Scientist: This site on an Arm DNA-binding domain-containing protein from Pseudomonadota mixes oily side chains with charged and polar ones. How does a helical minibinder cover the former without stripping the latter of water and leaving them unpaired?

The target is MPLTALQVKNAAPRERNYGLADGDGLFLWIRAAGGKSWRFRFRLDAKQSHISLGTVGKVTLAQAQ

The starting binder is DSLNEIFQEILKALSKGDKDEAFELIKKAGAHYFLLVLEKTGSLREAKKALAELMNAGIEAYKNSGGDYVALVNAMMEASKKYQ

A model of the two together, with the target as the first chain:
């Protein structure tokens, strides 16, 4: 299920970088040093990779939903 | 760099057999397409959906062709016409 505006806002840094799924391959990546960005995860053959899509600060949650 | 220029760079890398370069350029095309849709629609929801559709179209063509990166890129180019 897509993340809510509150979930994105309240996602605080932890000791390690972590991700929160948004569905359809999209996830929010939260860095331990601070900062949140959107990423798209995909797999081709056995190789898993991701595409960095931009920070939360440049894309408002109103635009996201 | 326009999205169409990136597609041509992918095809050029593939013509040289440089699959690693092509793979990185495919990711760049995805990111560009996401930003293009976001700019055109003002909607991250539309941009997220469009990106997923673009990448899935490419991945499915890749699988259906038996692992042909050219088929992947052609499917991405076709899907991108929705917002170009």
């Amino acid at each position: 299920m897509p993340l809510t505006a509150l979930q994105v806002k309240n996602a605080a840094p932890r000791e390690r970088n972590y991700g929160l799924a948004d569905g359809d391959g999209l996830f929010l990546w939260i860095r331990a040093a601070g900062g949140k960005s959107w990423r798209f995860r995909f797999r081709l053959d056995a190789k898993q990779s991701h595409i960095s899509l931009g920070t939360v600060g440049k894309v408002t949650l109103a635009q996201a939903q | 760099d326009s999205l169409n220029e990136i597609f041509q760079e992918i095809l050029k890398a593939l013509s040289k057999g440089d699959k690693d370069e092509a793979f990185e350029l495919i990711k760049k095309a995805g990111a560009h397409y996401f930003l293009l849709v976001l700019e055109k629609t003002g909607s991250l929801r539309e941009a997220k959906k469009a990106l997923a559709e673009l990448m899935n179209a490419g991945i499915e063509a890749y699988k259906n062709s038996g692992g042909d990166y050219v088929a992947l890129v052609n499917a991405m180019m076709e899907a991108s016409k929705k917002y170009q």

Colleague: The binder's second and third helices supply most of the initial contacts. All structures and outcomes here come from calculation, not experiment.

Scientist: Take Phe34Leu/Leu51Ile. Both original binder residues rest on target Leu53, and Leu51 also meets target Phe40. Does the binder attach better?

Colleague: No, it is predicted to attach far less well, with no reliable placement on the target. Both replacements are hydrophobic, so size or shape probably matters, though the mutations can't be separated.

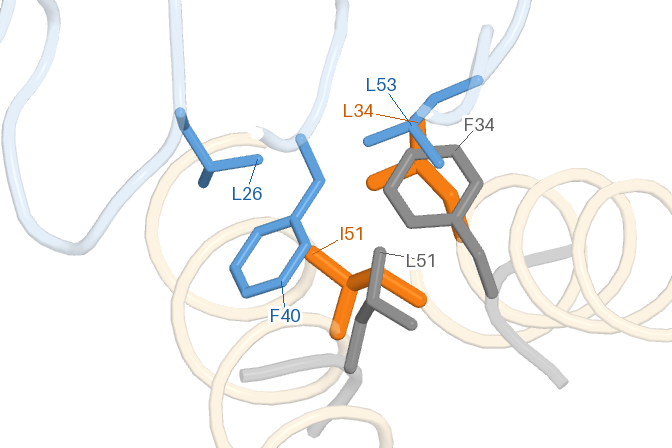
Phe34Leu/Leu51Ile near target Leu26, Phe40 and Leu53, with old side chains gray, new ones orange and target residues blue. In every panel, a dashed line is a polar contact in that particular model; some don't hold up in repeat predictions, and the text doesn't count them.

Scientist: From the start again, Lys27Asn/Phe34Tyr. Binder Lys27 lies along target Phe42 and Ile51 and hydrogen-bonds to Ser49, while Phe34 covers target Leu53. Is binding tighter?

Colleague: No, far weaker in the prediction, again without a dependable bound arrangement. Asparagine lacks lysine's long carbon stem, and tyrosine brings a hydroxyl to an oily patch. Either could be responsible.

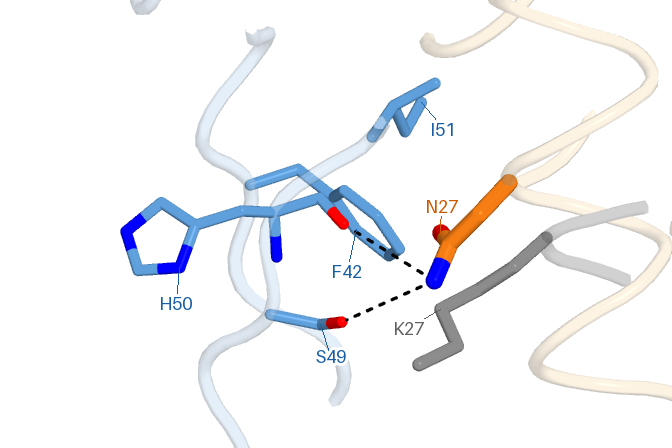
Lys27Asn with target Phe42, Ser49, His50 and Ile51.

Scientist: How does Leu35Phe/Leu72Ile fare? Binder Leu35 only grazes target Leu53, and Leu72 sits against target Leu44.

Colleague: It is predicted to fare far better, and becomes the current lead. Phe35 spreads across the target's Leu53, Lys58, Val59 and Ala62, while Ile72 keeps the old contact. Binder Asp20 also gains a salt bridge to target Lys47. The ring plausibly covers surface that leucine leaves open, but this round doesn't isolate it.

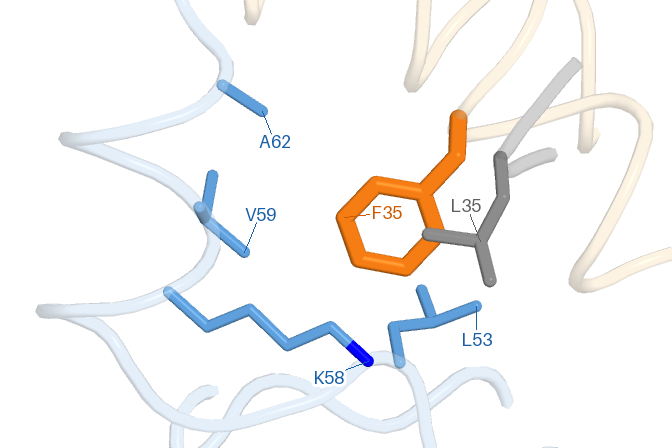
Leu35Phe with target Leu53, Lys58, Val59 and Ala62.

Scientist: On that lead, Ala52Ser. The binder's alanine brushes target Asp24 and Phe40. Does it attach better?

Colleague: No, the modelled attachment is weaker. Serine hydrogen-bonds to the backbone of target Asp24, but that may not repay the water its hydroxyl gives up.

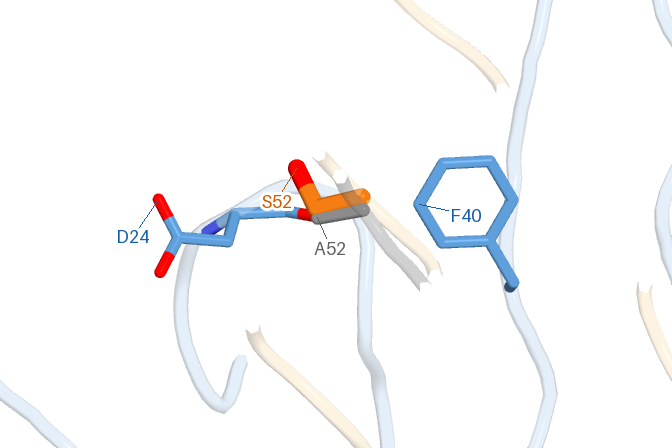
Ala52Ser with target Asp24 and Phe40.

Scientist: Phe34Leu/Leu51Phe moves the ring between two binder residues that touch target Leu53, with Leu51 also on target Phe40. Is that tighter than the current lead?

Colleague: No, it is expected to bind far less tightly, and no trustworthy complex emerges. Ring and leucine apparently aren't interchangeable here. Losing Phe34 is common to all the unplaced variants so far, but always alongside another mutation.

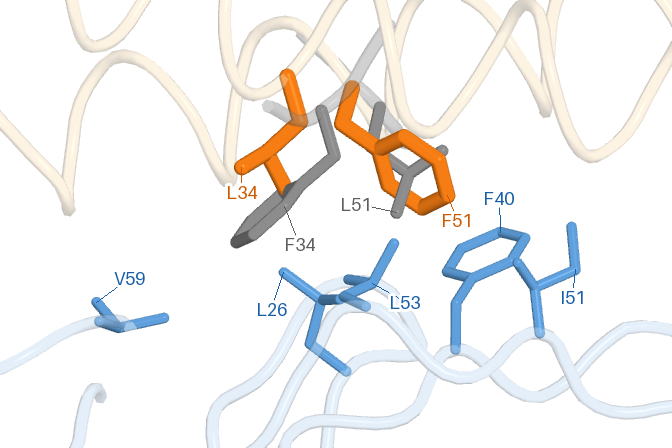
Phe34Leu/Leu51Phe with target Leu26, Phe40, Ile51, Leu53 and Val59.

Scientist: What about Gly42Lys/Tyr69Lys? Gly42, in a binder loop, skims target Gln63. Binder Tyr69 leans on target Asp45 and hydrogen-bonds to it.

Colleague: It is predicted to fare far worse. Lys69 hardly reaches target Asp45 despite the opposite charge, Lys42 adds little, and binder Asp20 loses its salt bridge. Removing the tyrosine may cost an anchor, or the loop may need glycine's flexibility.

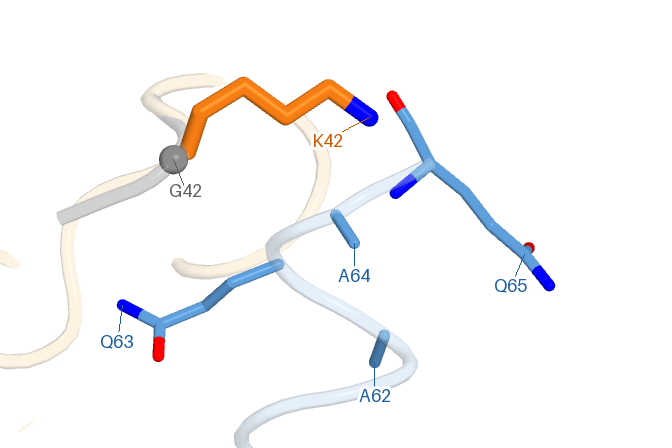
Gly42Lys with target Ala62, Gln63, Ala64 and Gln65.

Scientist: Does Ser43Gly/Ala52Ile attach better? Binder Ser43 has no lasting contact, and Ala52 lightly touches target Asp24 and Phe40.

Colleague: No, less well by prediction. Ile52 presses on target Asp24 and Leu26, while Gly43 stays clear. A bulky hydrophobe may crowd the carboxylate, or glycine may loosen the loop.

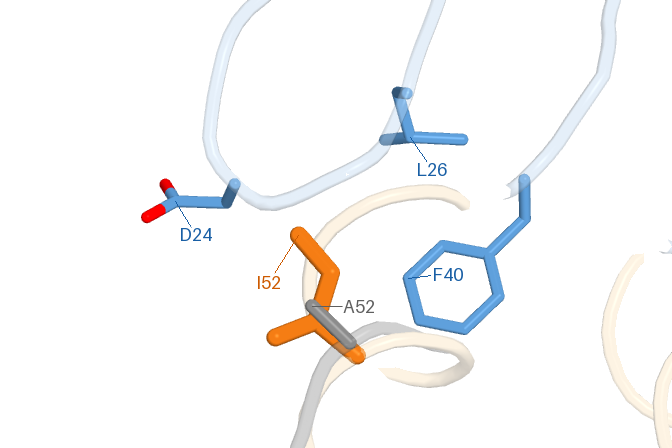
Ala52Ile with target Asp24, Leu26 and Phe40.

Scientist: Glu39Lys reverses a charge on the binder's second helix, where the glutamate just reaches target Ala62. Tighter?

Colleague: Yes, it is computed to bind more tightly, and is the new lead. Lys39 only brushes target Ala62 and Gln65, so the contacts don't explain the gain. Longer-range electrostatics is one possibility.

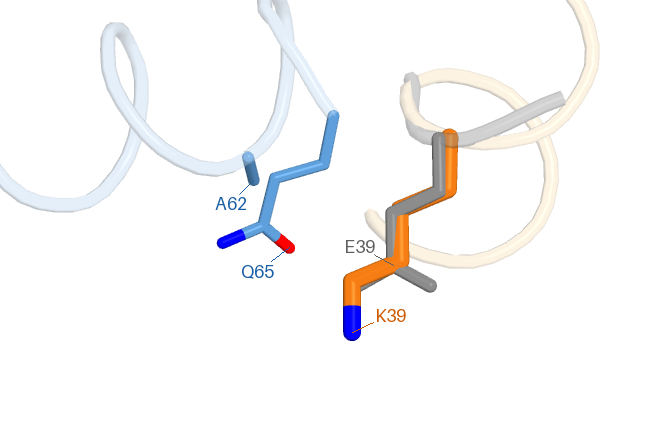
Glu39Lys with target Ala62 and Gln65.

Scientist: With Lys39 in place, how does Ala52Ser fare? The binder's alanine still grazes target Asp24 and Phe40.

Colleague: About equally in the prediction, so alanine stays. This time serine sits against target Phe40 without the earlier backbone bond. Its effect seems to depend on context, but neither setting shows a benefit.

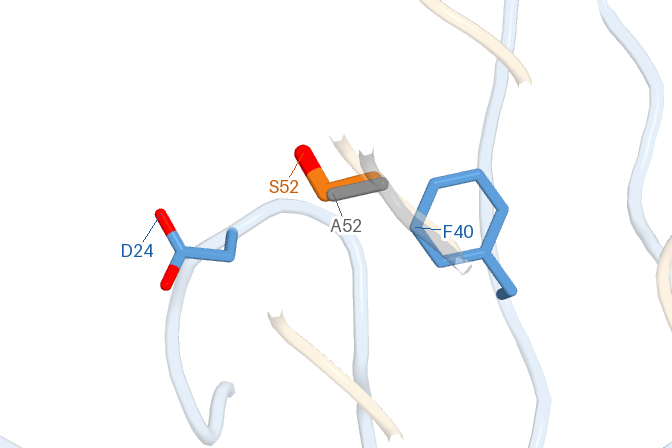
Ala52Ser with target Asp24 and Phe40.

Scientist: Now Phe34Met/Phe35Met. Both binder rings cover target Leu53 and Val59, and Phe35 extends to Lys58 and Ala62. Does the binder attach better?

Colleague: No, far less well, as modelled. Met34 keeps target Leu53 but loses Val59, and Met35 makes only glancing contacts. Flexible chains seem poor substitutes for broad, rigid rings on this patch.

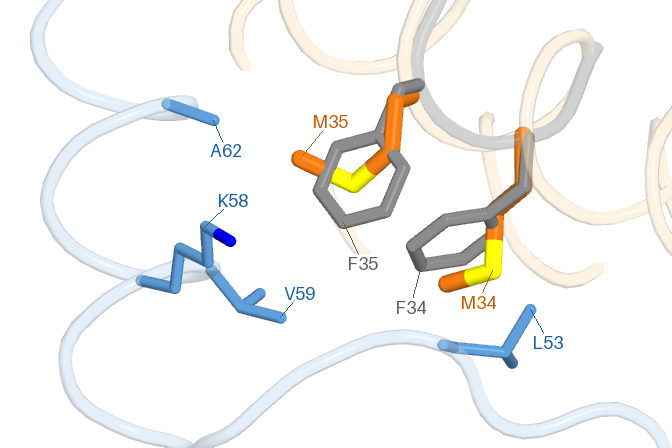
Phe34Met/Phe35Met with target Leu53, Lys58, Val59 and Ala62.

Scientist: In Asp20Leu/Lys48Arg, both original binder residues form salt bridges: Asp20 with target Lys47, and Lys48 with target Asp22, beside Leu26. Is binding tighter?

Colleague: No, the predicted binding is far weaker. Leu20 makes no stable contact. Arg48 keeps its bridge and reaches target Trp38, yet binder Phe34 and Phe35 slip off target Val59. The lost charge pair or a shift caused by the larger arginine could explain it.

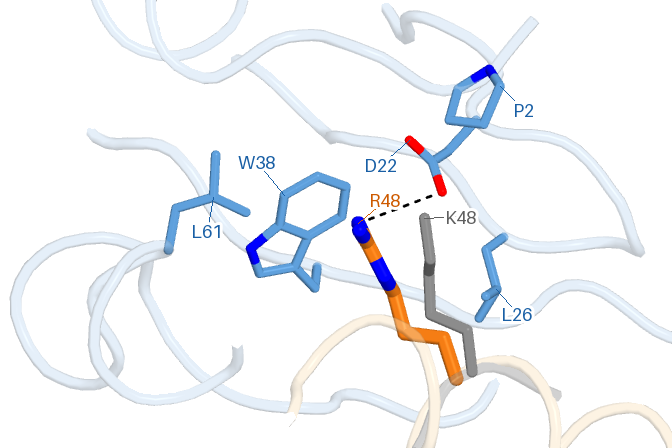
Lys48Arg with target Pro2, Asp22, Leu26, Trp38 and Leu61.

Scientist: How about Lys39Tyr/Leu44Gln? Binder Lys39 is at the fringe of target Ala62 and Gln65, and binder Leu44 lightly meets target Trp38, Val59 and Gln63.

Colleague: It is expected to fare far worse. Tyr39 finds no partner, Gln44 only skims target Trp38, and binder Phe35 and Leu38 lose target Ala62. An amide probably suits these oily surroundings poorly, though the favorable lysine is gone too.

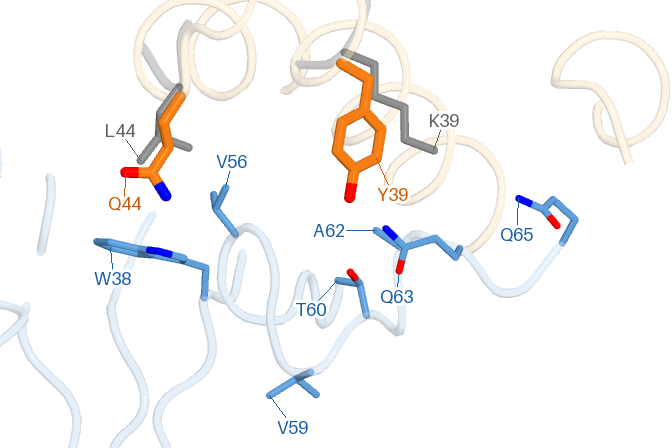
Lys39Tyr/Leu44Gln with target Trp38, Val56, Val59, Thr60, Ala62, Gln63 and Gln65.

Scientist: Does Phe35Val/Leu38Gln attach better? Binder Phe35 spans target Leu53, Lys58, Val59 and Ala62, and binder Leu38 lies on target Val59, Ala62 and Gln63.

Colleague: No, it is predicted to attach far less well. Val35 loses hold of the target, and Gln38 scarcely meets target Val59. Shortening one side chain and making the other polar likely uncovers the target's helix.

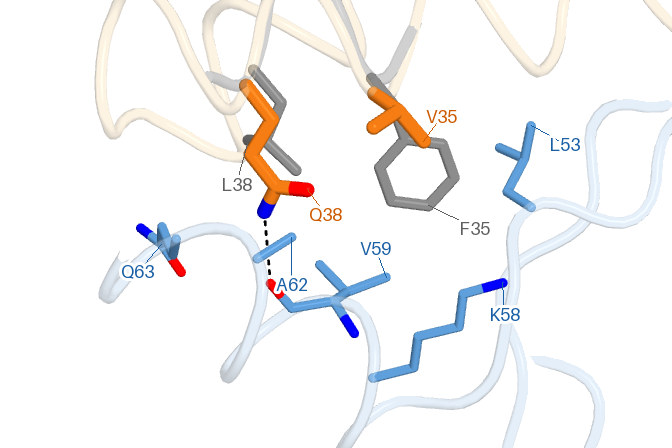
Phe35Val/Leu38Gln with target Leu53, Lys58, Val59, Ala62 and Gln63.

Scientist: Glu78Ala changes a residue on the binder's fourth helix with no regular target contact. Does it bind more tightly?

Colleague: No, about as tightly in the calculation, and it isn't kept. Alanine makes no contact either, so this charge appears to matter little.

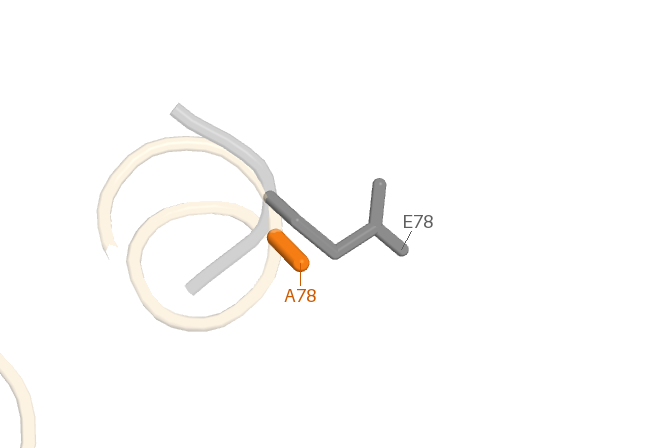
Glu78Ala, with no target residue near enough to draw.

Scientist: How does Ala31Ile/Met55Leu fare? Binder Ala31 grazes target Ile51, Ser52 and Leu53, and binder Met55 lies across target Phe40, Phe42 and Ile51.

Colleague: Far worse, by prediction. Ile31 now presses on target Ile51 while Leu55 loses it, and binder Asp20 and Phe23 lose target Lys47. Added bulk may wedge the surfaces apart, or branched leucine may lack methionine's reach.

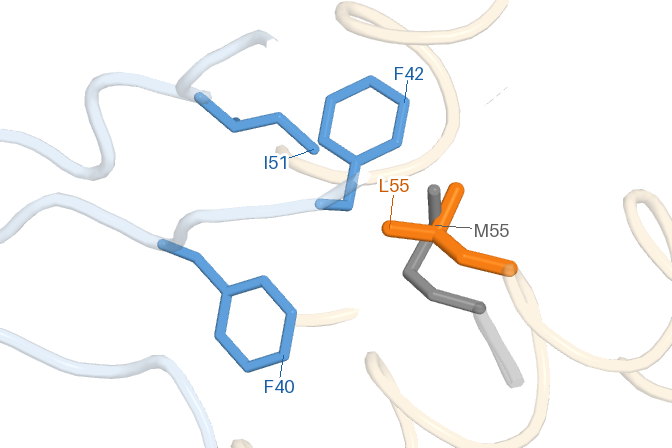
Met55Leu with target Phe40, Phe42 and Ile51.

Scientist: Leu54Met alters a binder residue that makes no consistent contact with the target. Better attachment?

Colleague: No, the modelled attachment is about as before, so leucine stays. Methionine also stays off the target, and the binder presumably accommodates either hydrophobe.

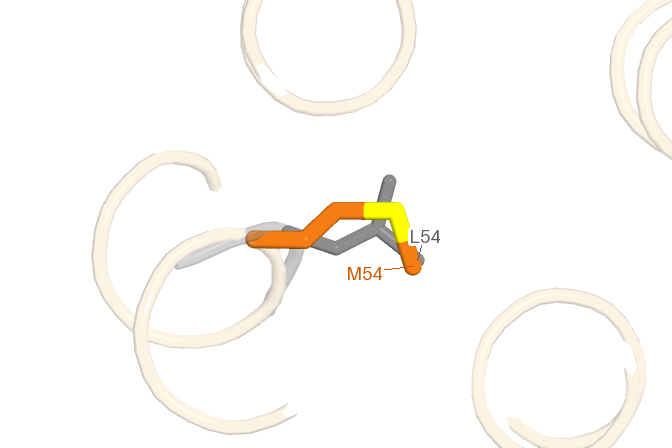
Leu54Met, with no target residue near enough to draw.

Scientist: Ser43Pro is in the binder loop, where the serine now brushes target Gln63. Tighter than the current lead?

Colleague: No, it is predicted to bind about as tightly, and the lead is unchanged. Proline keeps that light touch. Binder Leu44 gains target Leu26 and Lys48 bonds to the backbone of target Asp22, but Phe34 and Leu38 lose contacts on the target's helix. These shifts may cancel.

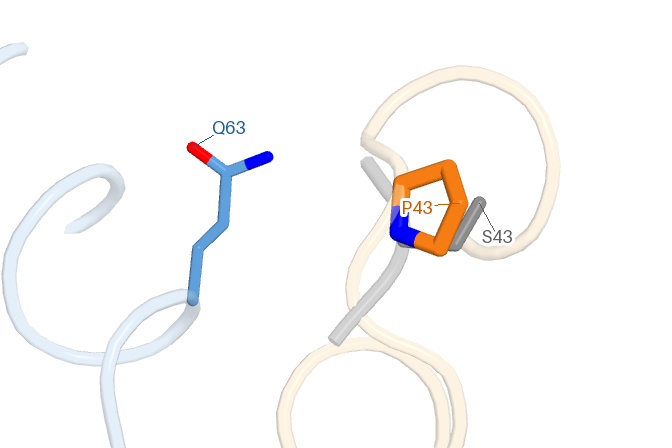
Ser43Pro with target Gln63.

Scientist: And how does Phe35Leu/Lys39Glu fare? It restores two starting residues, replacing the binder's ring over target Leu53, Lys58, Val59 and Ala62 and its lysine near target Ala62 and Gln65.

Colleague: Far worse in the prediction. Leu35 merely grazes target Leu53, and Glu39 has no persistent contact. Ile72 is still present, which suggests Phe35 drives its round's gain, although the charge reversal probably contributes to this loss.

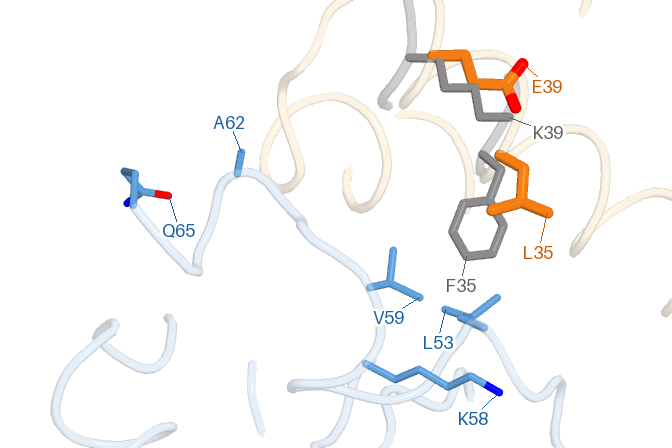
Phe35Leu/Lys39Glu with target Leu53, Lys58, Val59, Ala62 and Gln65.

Scientist: Consider Ser43Pro/Ala47Gly. Binder Ser43 skims target Gln63, and Ala47, in the binder's third helix, makes no steady contact. Does this attach better?

Colleague: Yes, it is predicted to attach better, and takes the lead. Pro43 still just brushes target Gln63, and Gly47 stays off the target. Binder Leu44 gains target Leu26, and Lys48 engages target Asp24 and the backbone of Asp22, while binder Asp20 loses its bridge. Proline alone is neutral, so glycine seems to make the difference, perhaps by letting the helix settle. Whether it needs the proline is unknown, and the contacts explain little, since similar shifts appear in variants with no gain.

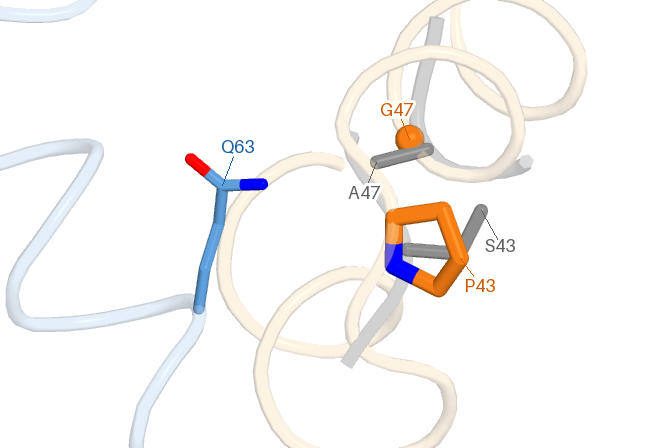
Ser43Pro/Ala47Gly with target Gln63.

Scientist: Which design is best overall?

Colleague: That one, carrying Leu35Phe/Glu39Lys/Ser43Pro/Ala47Gly/Leu72Ile. It is predicted to bind far better than the start, with a confidently modelled interface.

Its sequence is DSLNEIFQEILKALSKGDKDEAFELIKKAGAHYFFLVLKKTGPLREGKKALAELMNAGIEAYKNSGGDYVAIVNAMMEASKKYQ

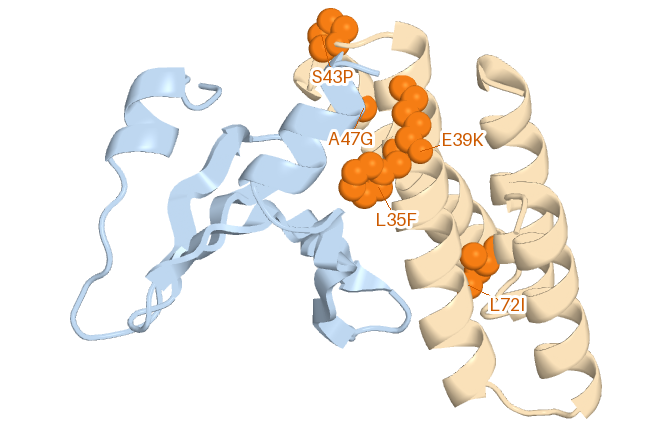
The whole final complex, with the target pale blue, the binder pale orange and side chains that differ from the start as orange spheres.

Scientist: So what does this target want from a binder?

Colleague: The predictions favor closely fitted hydrophobic cover with polar partners at its rim. Binder Phe34 and Phe35 supply rings over target Leu53 and Val59, with Leu38 alongside. Binder Leu51 and Met55 cover target Phe40, while Phe23, Met55 and the long stem of Lys27 cover target Phe42. Binder Leu44 meets target Leu26 and Trp38, and Ile59 and Ile72 meet the target's own Leu44. At the rim, binder Lys48 pairs with target Asp22 and Asp24, and Tyr62 and Tyr69 hydrogen-bond to target Asp45. Away from the main contacts, they favor binder Lys39 and Pro43 together with Gly47.

They disfavor designs that give up either ring, put polar residues at binder positions 38 or 44, or add bulk at 31 or 52. Most of those warnings come from paired mutations, so they are firmer for the combinations than for any one residue.